# Mutating a nanobody against ribosomal protein bS6

The target is small ribosomal subunit protein bS6 from a Clostridiaceae bacterium.

Target sequence: MVMNKYETMYIISPTVDDEQGKALVEKFNNLISEHGELEKVEEWGRKKLAYEVQDQKEGYYVLLYFSANPEFPAELERNFKINENILKYLILNKED

Starting nanobody, numbered sequentially along the chain: EVQLVESGGGLVQAGGSLRLSCVASGIILSKRAIAWYRQPPGNERDWVATILATAISYADSVKGRFTVSRDNAKNTLYLQMNSLEPEDTATYYCWDWVYDIWGQGTLVTVSS

The predicted pose of the binder on its target:
Amino acid sequence: MVMNKYETMYIISPTVDDEQGKALVEKFNNLISEHGELEKVEEWGRKKLAYEVQDQKEGYYVLLYFSANPEFPAELERNFKINENILKYLILNKED
Amino acid sequence: EVQLVESGGGLVQAGGSLRLSCVASGIILSKRAIAWYRQPPGNERDWVATILATAISYADSVKGRFTVSRDNAKNTLYLQMNSLEPEDTATYYCWDWVYDIWGQGTLVTVSS
């Protein structure tokens, strides 16, 4: 089975409280661990997304480093898309 | 004020090389998802490459010829372009995924 290395960043809505935020982080950590190997998690915490003069956004930033088969990123993306509390996400293949 | 400023474009013969720079101000690039796009004359913007923390993804048309790097001390993203072809002629932009901000662009013209 071919395993690729990936990085993903996702942003949790600022309307999510700390308990719900922790649950979301655990949800995606578990999803990745069930389909591959979660190598590192960096919770960058609450940050303003927007620049100072035009558009301001806040969110909770999480960066994940993981290995999985090439089919898993599509499943991860689908799980991000259907979750109303995920504002944005990006998945990159390090083997690109 | 957040700005991205591209530079390093110019006229180059086919087979040649150029290095583009994208200098950020008002934000710190070191943990941002940043992309290079290009817009050929009379066409839409095409994705070129994206960098997240350490992962870099390239469009098939530039793999092996273009390399993205980041100098965090200078808050600058680079695009090293080698083995340039006339089809690489375009205005090149950097784009911040988080803020949805574009630079002004730098023109690259590749002559045959």

All structures and binding effects here are computed predictions, not measurements.

## Variant 1

Against the starting nanobody, p.Lys31Gly/p.Ser57Asn/p.Val98Ile likely wins on binding. In CDR2, Asn57 trades serine's hydrogen bond to target Asp96 for packing against target Leu92 and a bond to the target's Asn93 backbone. In CDR1, Gly31 gives up target Trp44, while CDR3's Ile98 keeps target Tyr61 but loses a backbone hydrogen bond to target Lys88. No single mutation can be credited, and all three enter the working design.

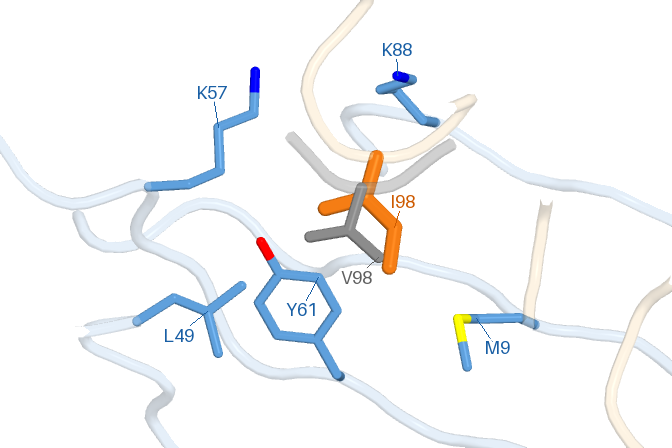
p.Val98Ile, with the old side chain gray, the new one orange, and target residues including Tyr61 and Lys88 blue. Here and below, any dashes link polar atoms that lie close in one sampled model; only those that persist from model to model count as bonds in the text.

## Variant 2

Predicted affinity for p.Leu52Met/p.Ile56Thr/p.Tyr58Ser is severely compromised. The nanobody cannot be placed reliably. Of these CDR2 residues, Leu52 is the most engaged beforehand, lying against target Glu7, Thr8, Met9 and Leu63, which makes its replacement the main suspect.

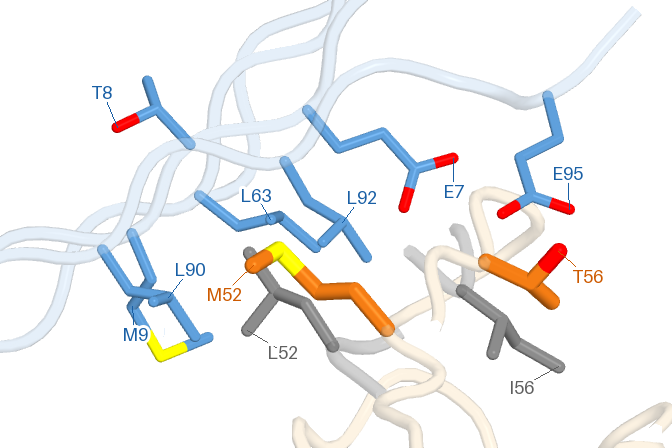
p.Leu52Met/p.Ile56Thr with target Glu7, Met9, Leu63 and Leu92.

## Variant 3

With p.Ala53Val/p.Thr54Lys, modelled binding worsens sharply. No dependable complex emerges. In the working design, both CDR2 residues make backbone hydrogen bonds to target Glu7, and Thr54 adds bonds to target Glu7 and Lys94. A long, charged lysine may suit that arrangement poorly.

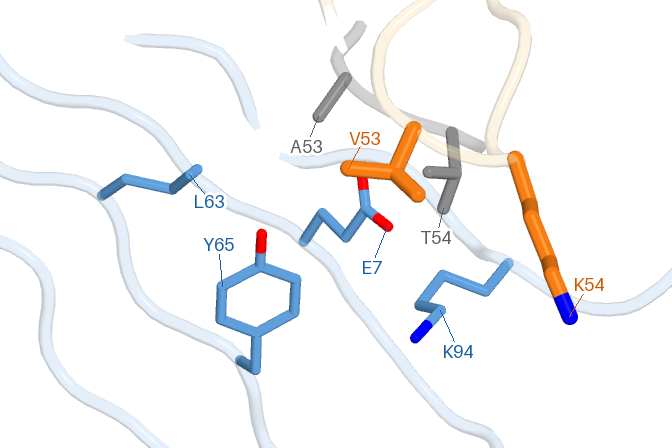
p.Ala53Val/p.Thr54Lys with target Glu7, Leu63, Tyr65 and Lys94.

## Variant 4

Binding under p.Ile56Thr is predicted to be impaired. Both the hydrophobic isoleucine and the smaller, polar threonine only graze target Leu92 and Asn93, so the contacts do not explain the loss.

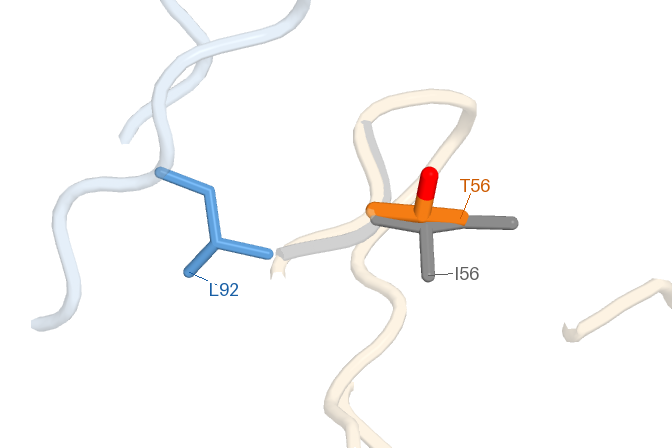
p.Ile56Thr with target Leu92.

## Variant 5

Against the working design, p.Thr54Ser/p.Asn57Phe/p.Tyr99Gln likely loses heavily on binding. Its placement is uncertain. Phenylalanine cannot reproduce asparagine's side-chain bond to the target's Asn93 backbone, serine lacks threonine's methyl group, and glutamine removes a CDR3 ring resting on target Leu49 and Lys57. Any of these could contribute.

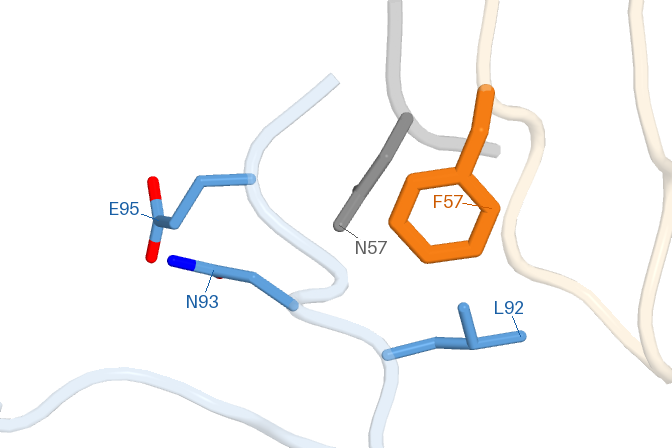
p.Asn57Phe with target Leu92, Asn93 and Glu95.

## Variant 6

Computed affinity for p.Leu52Met/p.Tyr58Ser is greatly reduced. Binder Met52 keeps leucine's partners and also reaches target Leu90 and Leu92, but the nanobody shifts. Binder position 58 has no lasting contact before or after. Touching more of the target need not mean fitting it better.

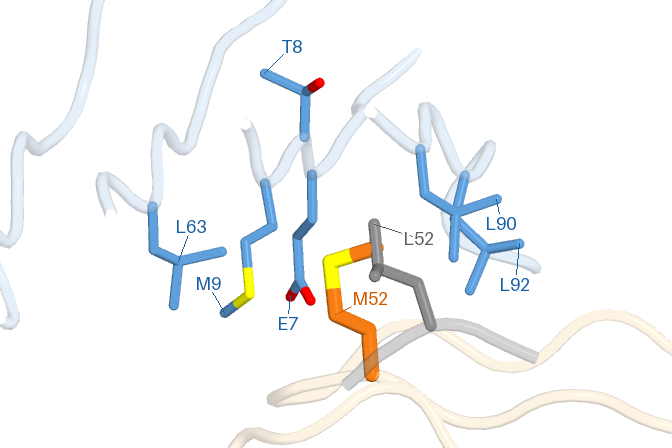
p.Leu52Met with target Met9, Leu63, Leu90 and Leu92.

## Variant 7

With p.Leu52Met/p.Ile56Thr, expected binding worsens greatly. The bound arrangement is unresolved. Since p.Ile56Thr alone costs less, methionine appears to add harm of its own. Branched leucine may fit the target strands around Met9 and Leu63 better than a longer, flexible chain.

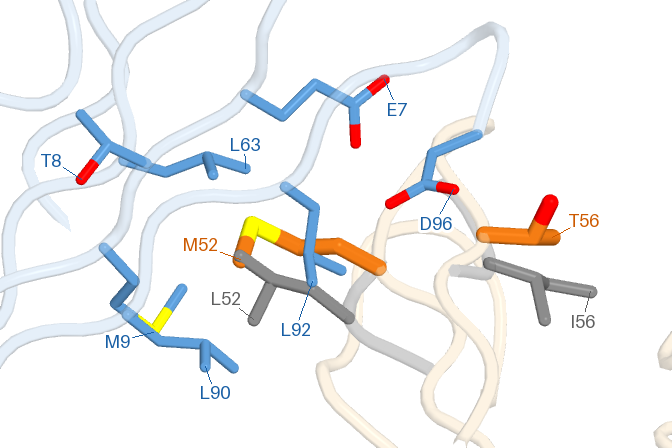
p.Leu52Met/p.Ile56Thr with target Met9, Leu63, Leu92 and Asp96.

## Variant 8

Binding under p.Ala53Val/p.Tyr99Gly is predicted to improve. Binder Val53 keeps the backbone bond to target Glu7 and leans on target Leu63, whereas alanine meets target Tyr65. Binder Leu52 regains target Leu92, a contact lost in variant 1. Gly99 sheds the binder's aromatic packing and merely brushes target Lys57.

Better hydrophobic fit in CDR2 is plausible, though neither mutation is tested alone. Both join the working design, and suspicion for variant 3 falls more on its lysine.

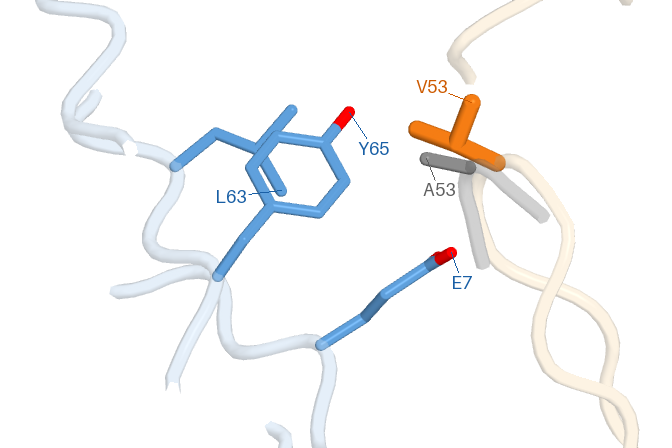
p.Ala53Val with target Glu7, Leu63 and Tyr65.

## Variant 9

Against the updated working design, p.Ile56Phe likely loses on binding by a wide margin. The ring finds little to touch, and the nanobody moves. Binder Ile28 leaves target Tyr51, binder Leu52 leaves target Leu63, and the nanobody's framework Lys63 switches its salt bridge from target Asp96 to Glu95. The extra bulk seems to disturb the wider fit.

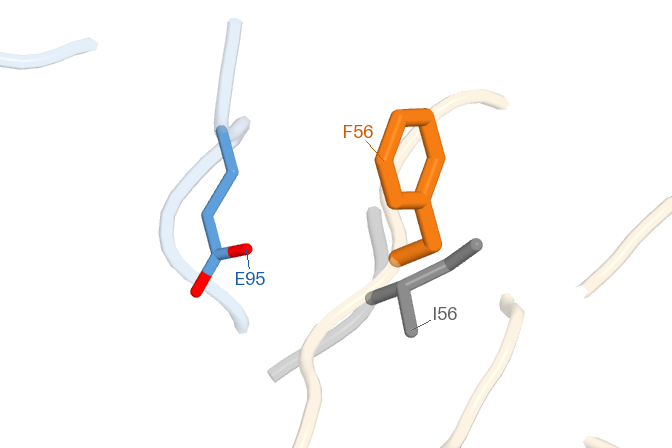
p.Ile56Phe with target Glu95.

## Variant 10

Predicted affinity for p.Gly26Leu is essentially unaltered. This CDR1 position exchanges a faint contact with target Tyr51 for an equally faint one with target Ala50, apparently leaving leucine little to grip. The working design keeps glycine.

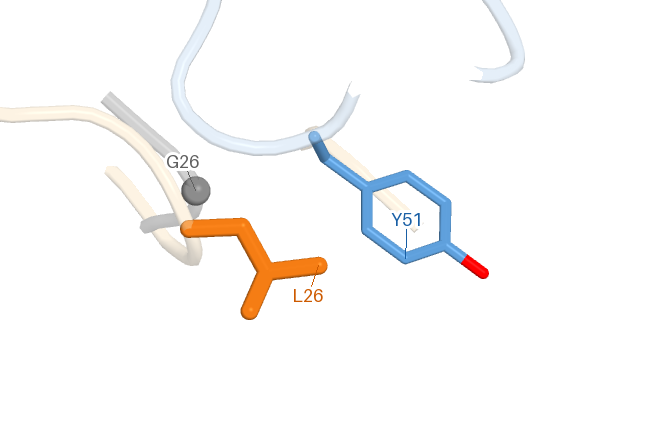
p.Gly26Leu with target Tyr51.

## Variant 11

With p.Gly26Lys/p.Ile27Pro/p.Thr54Pro, computed binding worsens drastically. No trustworthy placement results. The original CDR1 residues only skim target Tyr51, whereas binder Thr54 bonds to target Glu7 and Lys94. Proline there removes both the hydroxyl and the backbone amide hydrogen, a plausible cause that this combination cannot isolate.

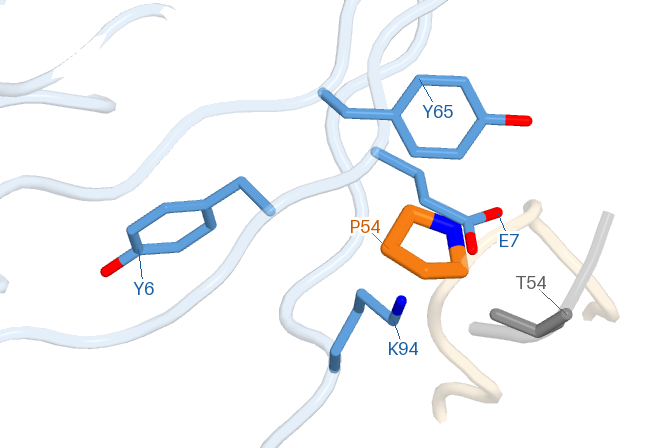
p.Thr54Pro laid onto the working design's pose, with target Glu7, Tyr65 and Lys94.

## Variant 12

Modelled binding under p.Ile28Tyr/p.Leu52Tyr/p.Asn57Thr is severely impaired. The new contacts cannot be read with confidence. All three mutations replace engaged binder residues: Ile28 on target Tyr51, Leu52 on the patch around target Met9, and Asn57 on target Leu92, Asn93 and Asp96. Crowding by either tyrosine, or threonine's shorter reach, may be responsible.

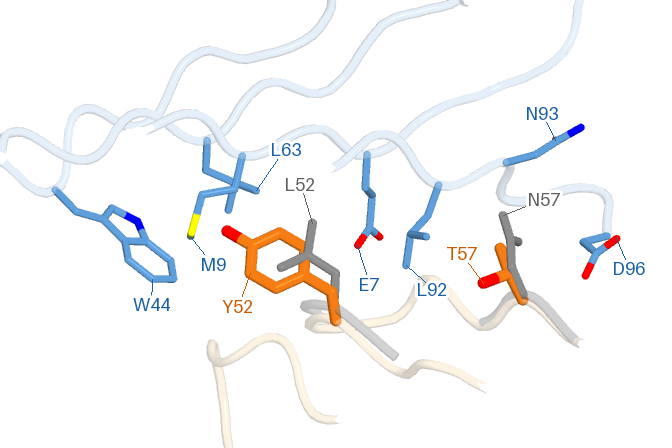
p.Leu52Tyr/p.Asn57Thr overlaid on the working design's pose, with target Met9, Leu63, Leu92 and Asn93.

## Variant 13

Against the working design, p.Tyr58Pro likely loses badly on binding. The nanobody finds no convincing position. By now binder Tyr58 makes a backbone hydrogen bond to target Asp96, and proline may break that bond or distort the neighboring backbone.

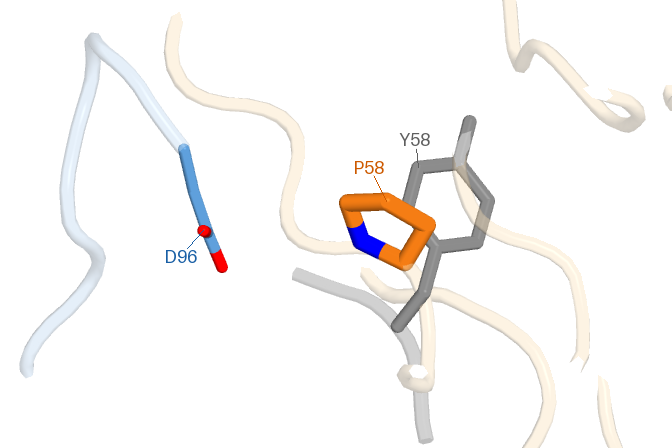
p.Tyr58Pro with target Asp96.

## Variant 14

Expected affinity for p.Ala33Asp/p.Thr50Val/p.Ile56Pro is heavily compromised. The complex is too uncertain to inspect. Aspartate introduces charge where alanine lightly meets hydrophobic target Leu90, valine removes a hydroxyl beside target Leu92, and proline constrains CDR2. Their effects cannot be separated.

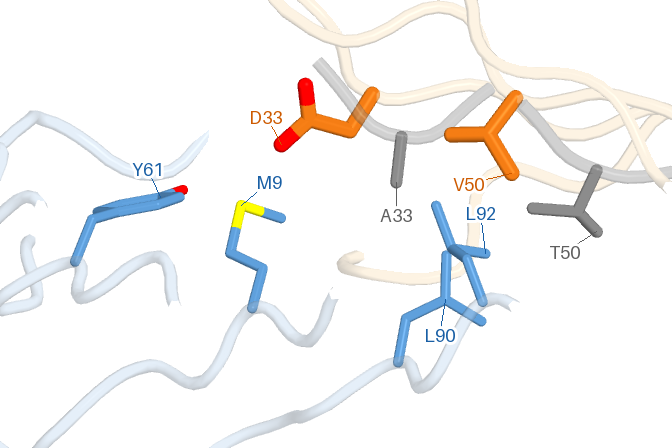
p.Ala33Asp/p.Thr50Val with target Met9, Tyr61, Leu90 and Leu92.

## Variant 15

With p.Asn57Val, predicted binding worsens greatly. Valine still rests against target Leu92 and Asp96, but the hydrogen bond to the target's Asn93 backbone disappears. The nanobody shifts, separating its Ile28 from target Tyr51 and its Lys63 from target Asp96. Asparagine's amide probably helps hold the interface in register.

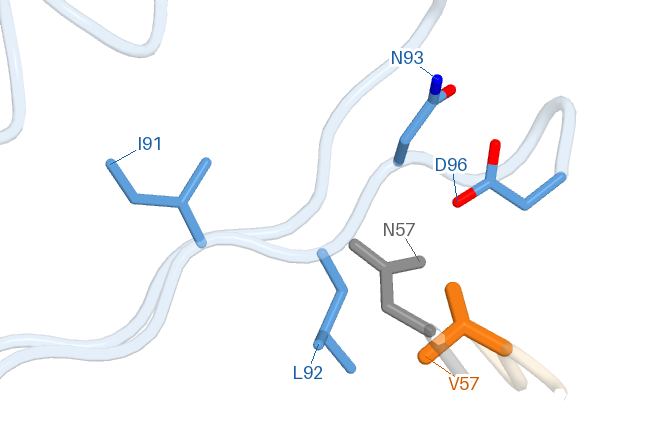
p.Asn57Val with target Leu92, Asn93 and Asp96.

## Variant 16

Computed binding under p.Ala33Pro is improved. Where alanine scarcely reaches target Leu90, this CDR1 proline settles against both Met9 and Leu90 of the target. Its compact, nonpolar ring probably fills spare room over the hydrophobic strands. The mutation is carried into the working design.

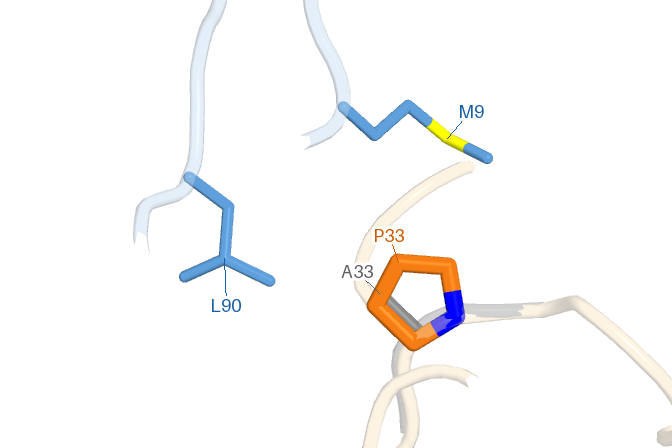
p.Ala33Pro with target Met9 and Leu90.

## Variant 17

Against this working design, p.Trp97Arg likely loses on binding. The CDR3 tryptophan spreads across target Met9, Ile11, Lys88, Tyr89 and Leu90, with a backbone hydrogen bond to Lys88. Arginine retains only Leu90, suggesting that a flexible, charged chain covers this surface poorly. Gains elsewhere, including a bond from binder Arg32 to the target's Leu49 backbone, do not compensate.

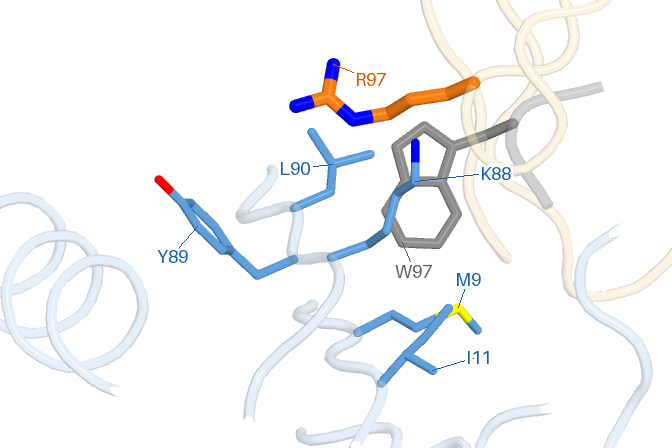
p.Trp97Arg with target Met9, Ile11, Lys88, Tyr89 and Leu90.

## Variant 18

Modelled affinity for p.Gly31Ile/p.Thr50Met/p.Asn57His is much lower. Binder Ile31 and Met50 add packing with target Trp44 and Leu90, respectively. Binder His57, however, abandons target Leu92, Asn93 and Asp96 for Glu95, and binder Tyr58 and Lys63 also release Asp96. Losing this polar network may outweigh the added packing.

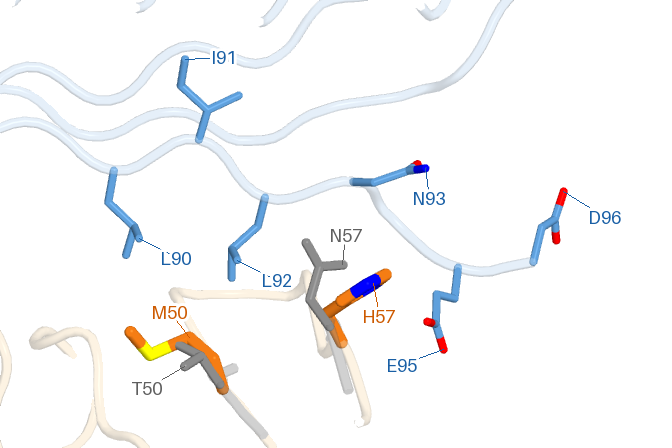
p.Thr50Met/p.Asn57His with target Leu90, Leu92, Glu95 and Asp96.

## Variant 19

With p.Thr54Lys/p.Ile56Thr/p.Tyr58Ser, predicted binding worsens. Binder Lys54 keeps the backbone bond to target Glu7 but lacks threonine's side-chain bonds to target Glu7 and Lys94. Binder Ser58 and Asn57 lose hold of target Asp96, while binder Thr56 stays peripheral. The missing hydrogen bonds may matter, although p.Ile56Thr is also unfavorable alone in variant 4.

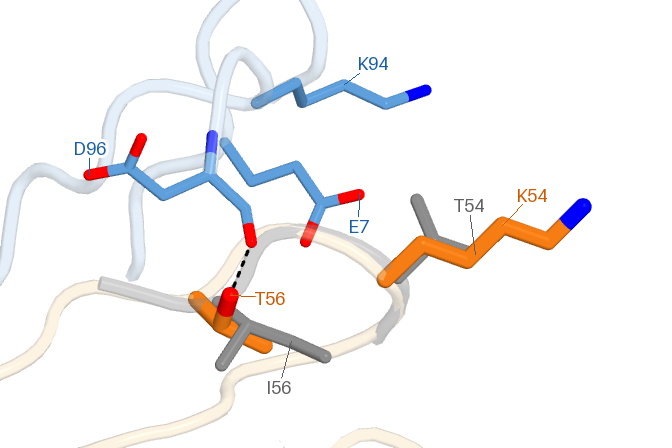
p.Thr54Lys/p.Ile56Thr with target Glu7, Lys94 and Asp96.

## The resulting design

The best design is variant 16, carrying p.Lys31Gly/p.Ala33Pro/p.Ala53Val/p.Ser57Asn/p.Val98Ile/p.Tyr99Gly. It is predicted to bind far better than the starting nanobody, with a confidently modelled interface.

Final sequence: EVQLVESGGGLVQAGGSLRLSCVASGIILSGRPIAWYRQPPGNERDWVATILVTAINYADSVKGRFTVSRDNAKNTLYLQMNSLEPEDTATYYCWDWIGDIWGQGTLVTVSS

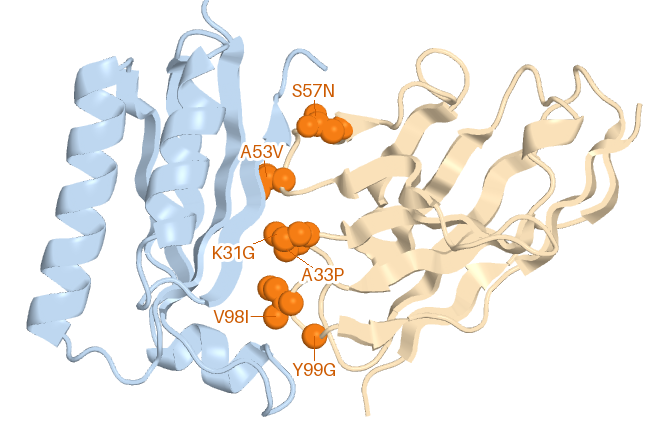
The whole final complex, with the target pale blue, the binder pale orange, and side chains that differ from the start as orange spheres.

## What this target wants

The predictions favor closely fitted nonpolar side chains over the target's strands. Binder Pro33, Leu52, Trp97 and Ile98 converge on target Met9, with Val53 against target Leu63 and Tyr65 and Thr50 against target Leu92. Single mutations support a compact ring at binder position 33 and a broad aromatic at 97, while combinations support leucine at 52.

They also favor short polar side chains at two anchors. The backbone of binder residues 53 to 55 bonds to target Glu7, with Thr54's hydroxyl engaging target Glu7 and Lys94. Binder Asn57 bonds to the target's Asn93 backbone and joins binder Tyr58 and Lys63 in holding target Asp96.

In the binder, the predictions argue against methionine at 52, threonine or phenylalanine at 56, valine at 57, proline at 58 and arginine at 97. Replacing Thr54 also looks unfavorable, though it is tested only in combinations. Glycine is tolerated at binder positions 31 and 99, and added bulk looks most promising where it fills space without displacing either polar anchor.